Side-chain substitutions in a nanobody directed at an HPt domain-containing protein

The target is an HPt domain-containing protein from Rhodobacterales.

Target sequence: MIDWSQVKSLRADVGPEDFDEVVELFLEEVEEVVTRLKQDADVNELENDLHFLKGSAMNLGFSEFSALCQDGELRAAEGRGDEINLSKVVECYAVSKKAFVTDLPQVLH

Starting nanobody, numbered sequentially rather than by an antibody scheme: QLQLVESGGGLVQPGGSLRLSCAASGFNIQFFSMAWVRQPHGKGLEYIATIYGLSGSTYYSDSVKGRFTISRDNAKNTLYLQMNSLKPEDTAMYYCARLSSYRDIENAYKGQGTQVTVSS

This is the structural model for those sequences.
Amino acid sequence: MIDWSQVKSLRADVGPEDFDEVVELFLEEVEEVVTRLKQDADVNELENDLHFLKGSAMNLGFSEFSALCQDGELRAAEGRGDEINLSKVVECYAVSKKAFVTDLPQVLH
Amino acid sequence: QLQLVESGGGLVQPGGSLRLSCAASGFNIQFFSMAWVRQPHGKGLEYIATIYGLSGSTYYSDSVKGRFTISRDNAKNTLYLQMNSLKPEDTAMYYCARLSSYRDIENAYKGQGTQVTVSS
Repeated sequence: MIDWSQVKSLRADVGPEDFDEVVELFLEEVEEVVTRLKQDADVNELENDLHFLKGSAMNLGFSEFSALCQDGELRAAEGRGDEINLSKVVECYAVSKKAFVTDLPQVLH
Repeated sequence: QLQLVESGGGLVQPGGSLRLSCAASGFNIQFFSMAWVRQPHGKGLEYIATIYGLSGSTYYSDSVKGRFTISRDNAKNTLYLQMNSLKPEDTAMYYCARLSSYRDIENAYKGQGTQVTVSS
């Protein structure tokens, strides 16, 4: 679900002083794309959107979400964007964010 | 202290090219979404391009798509805008911006700007 080793690595690279701001900004950026997929997905933009989500999710340690976005990106690249289960992508993000936000303070101690 | 310093502007003929630079200090640009915006004389701010934080994904306004390329060199903490096939309509003050929200160019922290003038 959450790769906490990756989260700690990101924090070390960013520095503890900036980490909260960087994470908050990344969540805002990801949520704008996720909201678009939920409300008004454009089949022609799906590959680019899922590529963005995959890269962002990988850095935030959202392992399951990143893998789901990668599978969707591959399908979109093959012209099979209409076969992607966008509801599952949106739900996976929501679950991953909840786990991340809930556990982050305890993990960073 | 946060600072953005744009450079590389100048006078160029239509069809020409320029490369703008933005030296950042006080923060690491690889972790923030960075943008170029422009302001034609006597007009409001116009969004040009964004490079998103760690993902590195880019987005362009329709007016520049295919002609301009945003990029960054994280080791130099520097943002770039390569402008090709310049038109008189591209004449403006160009600003480098650090976004606090990718939706809000007006409240973003911006440098002093660099003037680009495209004229025959």

All structures and all effects of sequence changes described here are computed predictions, not measurements.

The first step makes R98→S in the starting nanobody, which serves as the reference until a variant improves on it. With this substitution, binding would probably be compromised. Binder R98 forms a salt bridge with target E21, and with serine in its place the nanobody cannot be positioned reliably. A short, neutral side chain has neither the reach nor the charge to pair with that glutamate, which may explain the loss.

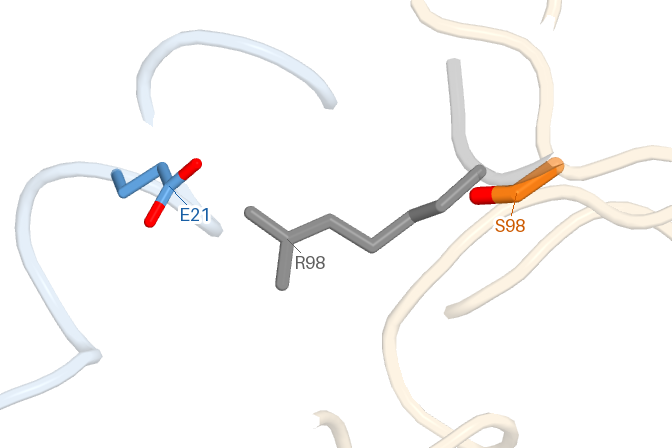
Binder R98→S beside target E21, with the old side chain in gray, the new one in orange and target residues in blue. Here and below, any dashes link polar atoms that lie close in one sampled model; only those that persist from model to model count as bonds in the text.

S100→K is a predicted gain for binding. The serine only grazes target L25 and E28, and the lysine makes similarly light contact with target E21 and L25. No new bond accounts for the gain, although a positive charge plausibly suits this glutamate-rich helix. The variant becomes the reference.

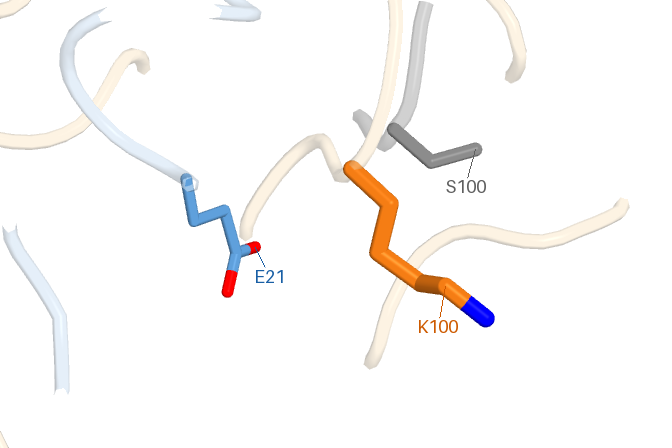
Binder S100→K beside target E21.

The S33→F variant is predicted to bind far worse than the reference. Binder S33 makes a hydrogen bond to target E29, whereas the variant has no dependable binding geometry. Phenylalanine removes the hydroxyl and puts a bulky nonpolar ring near a carboxylate, and either change could be responsible. S33 is kept.

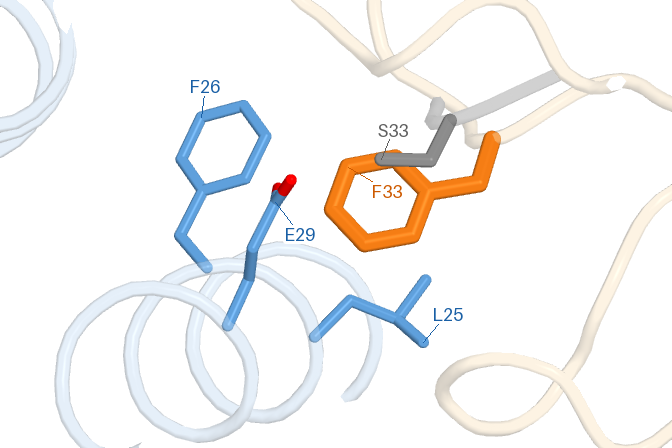
Binder S33→F with target L25, F26 and E29.

With S57→T and Y102→L together, predicted binding stays about where it was. Threonine has less contact with target F52 than serine did. Leucine keeps the tyrosine's backbone hydrogen bond to target E28 and its packing against E28, E29 and E32, and also reaches target L25. Elsewhere, gains such as a salt bridge from binder R103 to target E32 accompany losses such as the contact of binder L54 with target V22. Neither substitution is carried forward from this step.

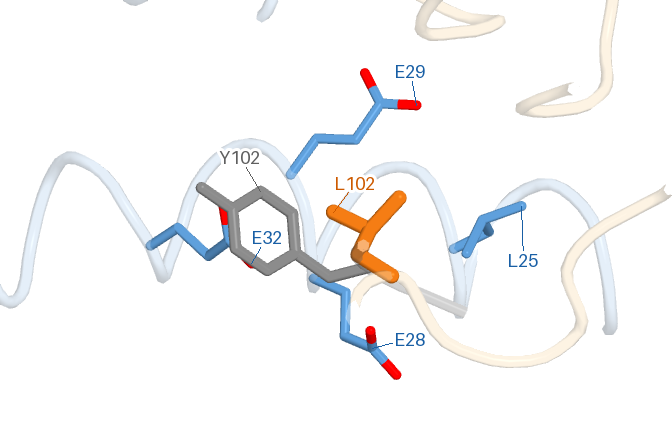
Binder Y102→L with target L25, E28, E29 and E32.

For L54→W, the prediction is much weaker binding. The leucine lies against target L10, V22, F26 and N59, with a backbone hydrogen bond to N59. Tryptophan loses that bond and the V22 contact, while the neighbouring binder S55 comes away from target G55 and S56. The indole may be too large to settle into this mostly hydrophobic site without disturbing the loop, and L54 stays.

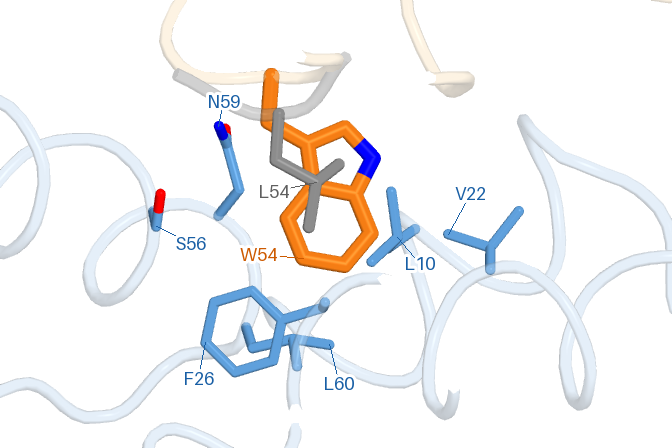
Binder L54→W with target L10, V22, F26, S56, N59 and L60.

If S57→T were made alone, binding would probably be little changed. Serine rests against target F52, and threonine, with its extra methyl group, meets target H51 as well. The added contact brings no evident benefit, so the reference keeps serine.

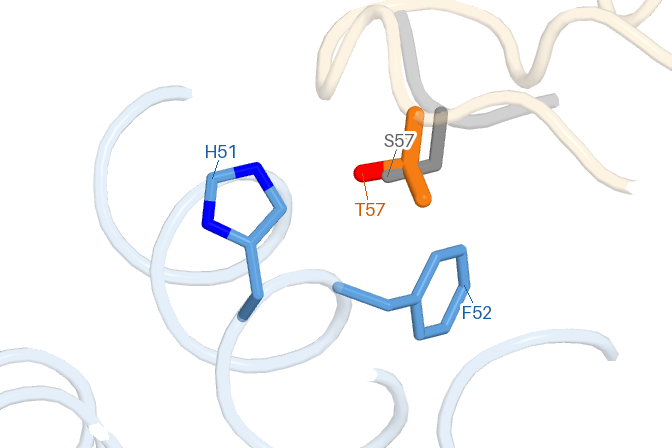
Binder S57→T with target H51 and F52.

The pair S55→I and R98→E is a large predicted loss for binding. In the reference, binder S55 fits against target F52, G55 and S56, and binder R98 pairs with target E21; the variant cannot be placed with any certainty. Isoleucine may crowd a close approach to the helix, and glutamate may repel target E21, but the two effects cannot be separated. Both substitutions are dropped.

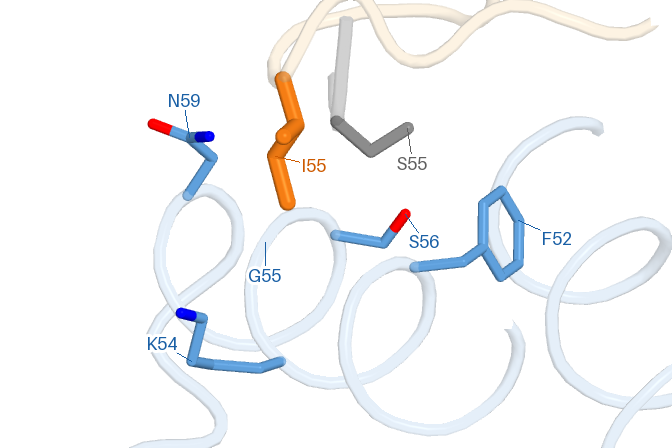
Binder S55→I, with the variant laid onto the reference pose, beside target F52, K54, G55, S56 and N59.

Compared with the reference, the variant carrying F31→I and F32→Y is expected to bind far worse. Binder F31 covers target L10, D13 and V14, and binder F32 lies against target D18, E21 and V22. With both replaced, the modelled arrangement becomes unreliable. At least one of the phenylalanines therefore seems important, and both are retained.

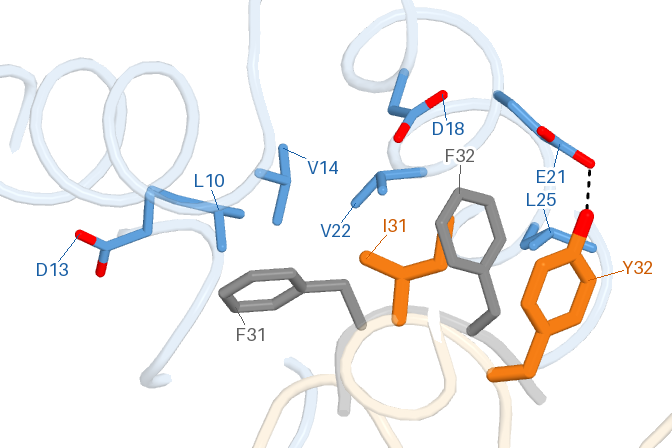
Binder F31→I and F32→Y with target L10, D13, V14, D18, E21, V22 and L25.

With F32→Y alone, predicted binding goes down. Tyrosine keeps the contact with target V22 but loses those with D18 and E21. Since the only chemical difference is a hydroxyl, the site appears to accommodate an unsubstituted ring more readily. The reference is unchanged.

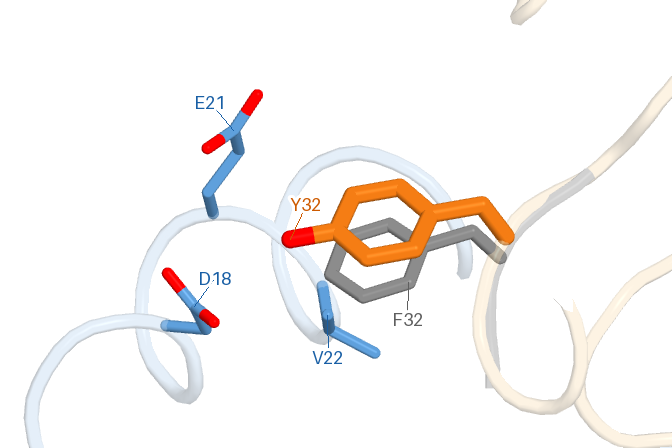
Binder F32→Y with target D18, E21 and V22.

For F32→L with R98→L, the computed verdict is far worse binding. The substitutions remove both the ring lying against target D18, E21 and V22 and the charge paired with E21, and no well-defined complex emerges. This agrees with the earlier losses at both binder positions, without showing how much each leucine costs. Neither is adopted.

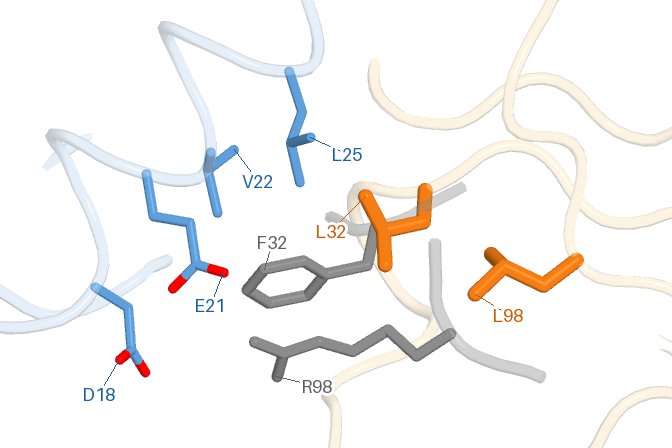
Binder F32→L and R98→L with target D18, E21, V22 and L25.

If S101→R were made, binding would probably improve. Serine only brushes target L25 and E28, whereas arginine forms salt bridges with target E24 and E28. Binder R98 also gains a salt bridge to target D18, and binder F32 and K100 settle against target V14 and E21, respectively. The added charge pairing appears to outweigh the contacts lost between binder F31 and target L10 and between binder L54 and target V22. This variant becomes the reference.

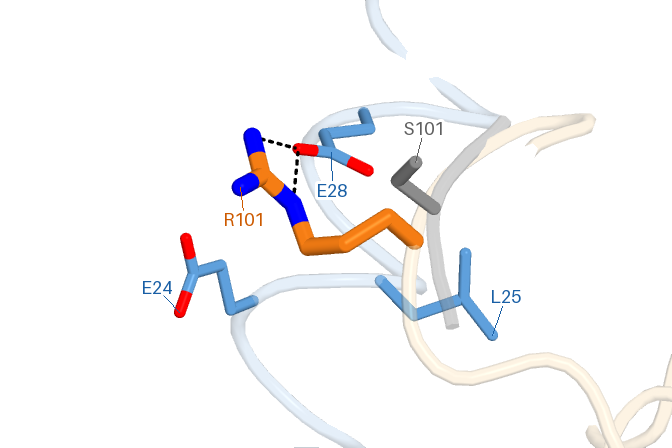
Binder S101→R with target E24, L25 and E28.

N28→P together with Y102→L is a modelled gain for binding. The asparagine has no consistent contact, and the proline only skims target D13. Leucine preserves the tyrosine's backbone hydrogen bond to target E28 and its packing against E28, E29 and E32, while binder R103 gains a salt bridge to target E32. That bridge also appeared when Y102→L accompanied S57→T, with no net benefit. Proline might stiffen its loop, but neither substitution can be credited alone, and both enter the reference.

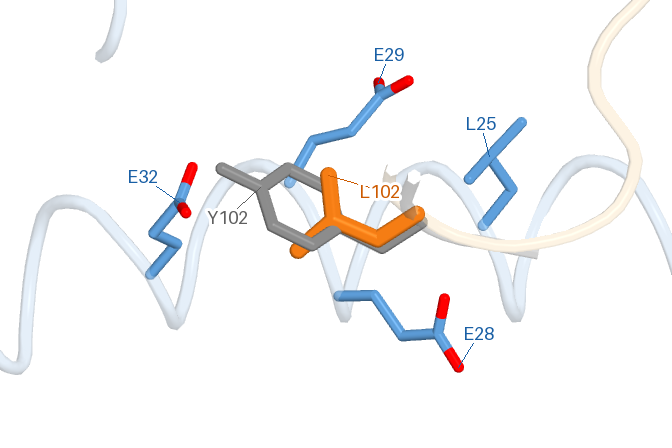
Binder Y102→L, made alongside N28→P, with target L25, E28, E29 and E32.

The variant with F32→Y and R101→F is predicted to bind far worse than this reference. Tyrosine trades packing against target V14 for hydrogen bonds to the V14 backbone and to target D18. Phenylalanine at binder position 101 gives up the salt bridge to target E28 and makes only glancing contact with E24, L25 and E28. Binder L54 also loses target L60. F32→Y was already unfavorable alone, and the missing charge probably adds to the cost, so both are discarded.

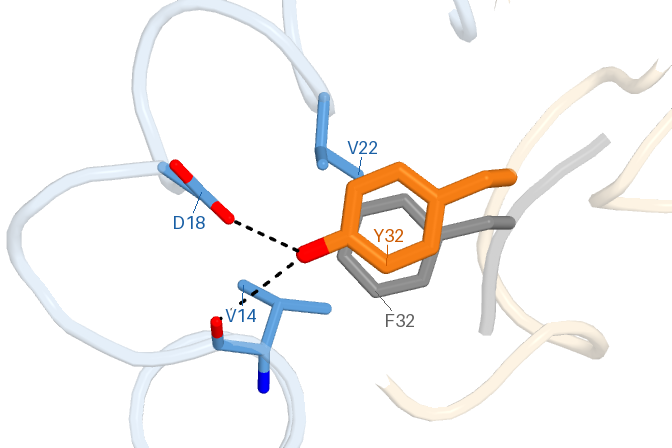
Binder F32→Y with target V14, D18 and V22.

With L102→K, expected binding falls. Lysine keeps the backbone hydrogen bond to target E28 and the packing against E28, E29 and E32, and even adds a salt bridge to E32. The contacts do not explain the loss, but they caution that an acidic surface need not reward every added positive charge. L102 remains.

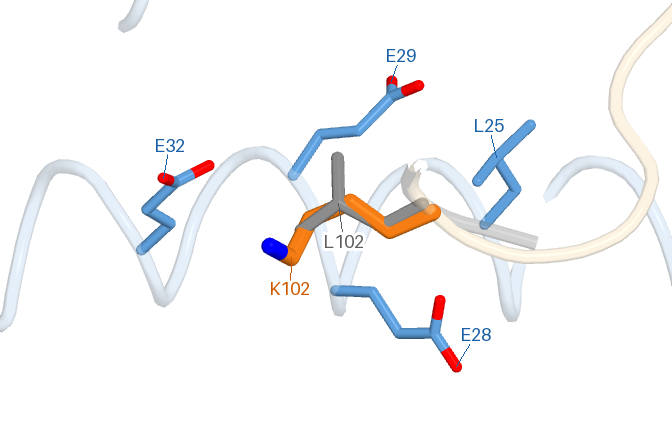
Binder L102→K with target L25, E28, E29 and E32.

For F31→H with L54→V, the prediction is no appreciable difference. Histidine keeps the ring's contacts with target D13 and V14, adds target L10 and forms a hydrogen bond to D13. Valine retains target F26, S56 and L60 and the backbone hydrogen bond to N59, exchanging packing against N59 for contacts with target E29, V30 and F52. A ring and an aliphatic side chain are conserved, which may explain the tolerance, although opposing effects could also cancel. The reference stands.

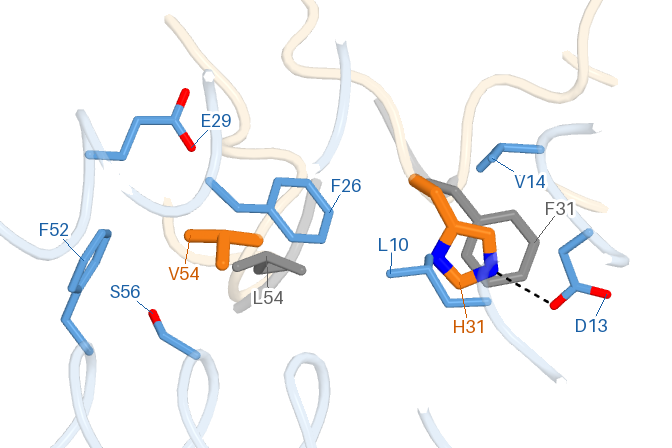
Binder F31→H and L54→V with target L10, D13, V14, F26, E29, F52 and S56.

If P28→Y and K100→I were made together, binding would probably be severely compromised. Tyrosine, like proline, scarcely reaches target D13. The lysine lies against target E21, whereas isoleucine has only marginal contact with target E21 and L25, and binder F32 loses target V14. Removing a charge beside the acidic helix is a plausible cause, though this step does not isolate it. Neither change is kept.

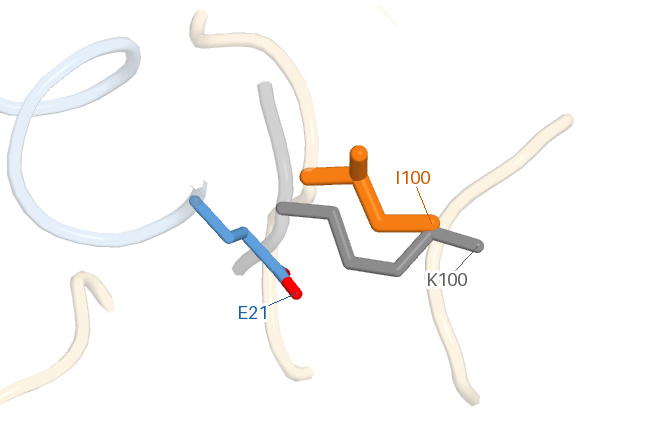
Binder K100→I, made alongside P28→Y, beside target E21.

K100→I on its own is a large predicted loss for binding. Close contact with target E21 again gives way to a light touch on E21 and L25, while binder F31 gains target L10 and binder L54 loses target L60. This substitution could thus account for the preceding result, leaving the effect of P28→Y unknown. Lysine is retained, and its charge and flexibility probably matter even without a modelled salt bridge.

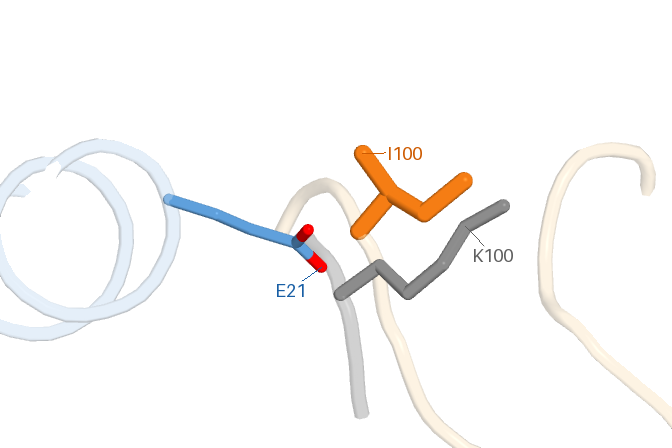
Binder K100→I beside target E21.

The variant combining Y52→I and K100→H is computed to bind far worse than the reference. Binder Y52 spans target E29 and F52, but isoleucine reaches only E29. Histidine, mostly uncharged at neutral pH, makes only faint contact with target E21 and L25. Binder L54 also exchanges target S56 and L60 for V22, and binder L102 loses target E32. The loss of aromatic packing, of charge or of both may be responsible, and the pair is set aside.

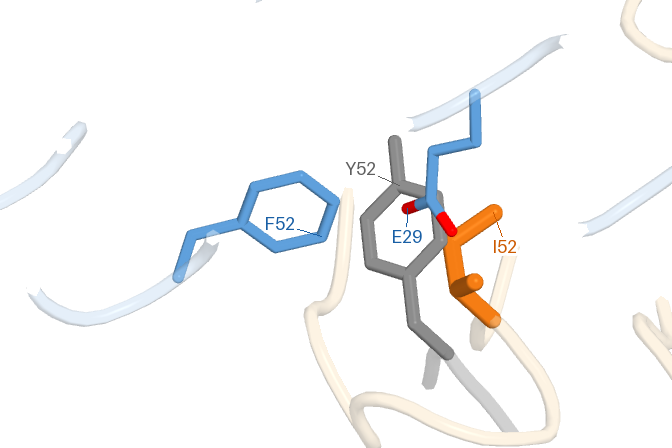
Binder Y52→I with target E29 and F52.

With L54→F, predicted binding holds roughly steady. Phenylalanine keeps the packing against target F26, S56, N59 and L60 and adds L10 and V22, but loses the backbone hydrogen bond to N59. Tryptophan lost the same bond, so its poor result more likely reflects bulk or shape than that bond alone. The reference keeps leucine.

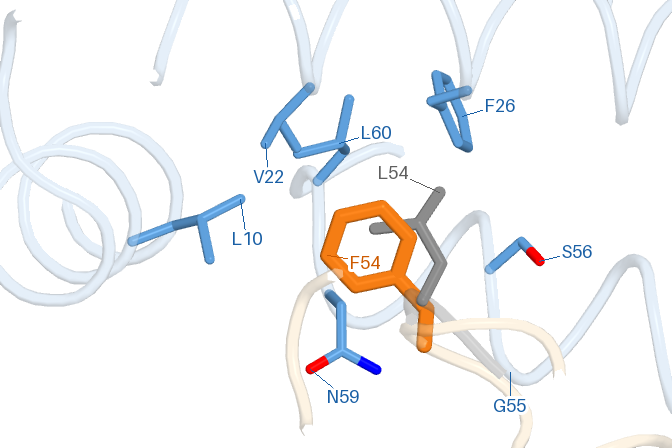
Binder L54→F with target L10, V22, F26, G55, S56, N59 and L60.

The best design overall carries N28→P, S100→K, S101→R and Y102→L. It is predicted to bind far better than the starting nanobody, and its interface is modelled with confidence.

Final sequence: QLQLVESGGGLVQPGGSLRLSCAASGFPIQFFSMAWVRQPHGKGLEYIATIYGLSGSTYYSDSVKGRFTISRDNAKNTLYLQMNSLKPEDTAMYYCARLKRLRDIENAYKGQGTQVTVSS

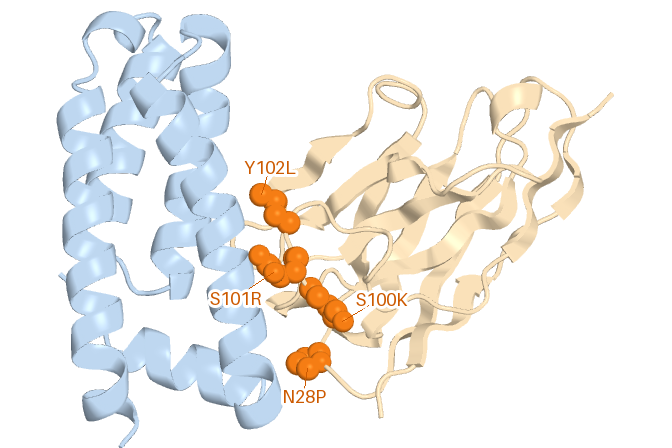
The whole final complex, with the target in pale blue, the binder in pale orange and the side chains that differ from the start as orange spheres.

Against this target, the predictions favor long, positively charged side chains facing the acidic helical surface. Binder R98 pairs with target D18 and E21, binder K100 lies against target E21, and binder R101 pairs with target E28. Binder R103, which was never varied, pairs with target E32. Every variant that removes the positive charge at binder position 98, 100 or 101 fares worse. The preference is specific to position, however, since leucine is favored over lysine at binder position 102, where its gain over tyrosine is seen only together with binder P28.

Across the rest of the interface, the predictions favor phenylalanine at binder position 32, against target V14, D18 and V22, and a small hydrogen-bonding serine at 33, facing target E29. Binder position 54 suits a hydrophobic side chain near target F26 and L60, with leucine and phenylalanine about equal and valine tolerated alongside histidine at 31. A ring at binder position 31, tyrosine at 52 and serine at 55 are reasonable to preserve, though the evidence comes only from paired substitutions, while 57 accepts serine or threonine. The changes to avoid are tyrosine at 32, phenylalanine at 33, tryptophan at 54 and the loss of the basic side chains at 98, 100 and 101.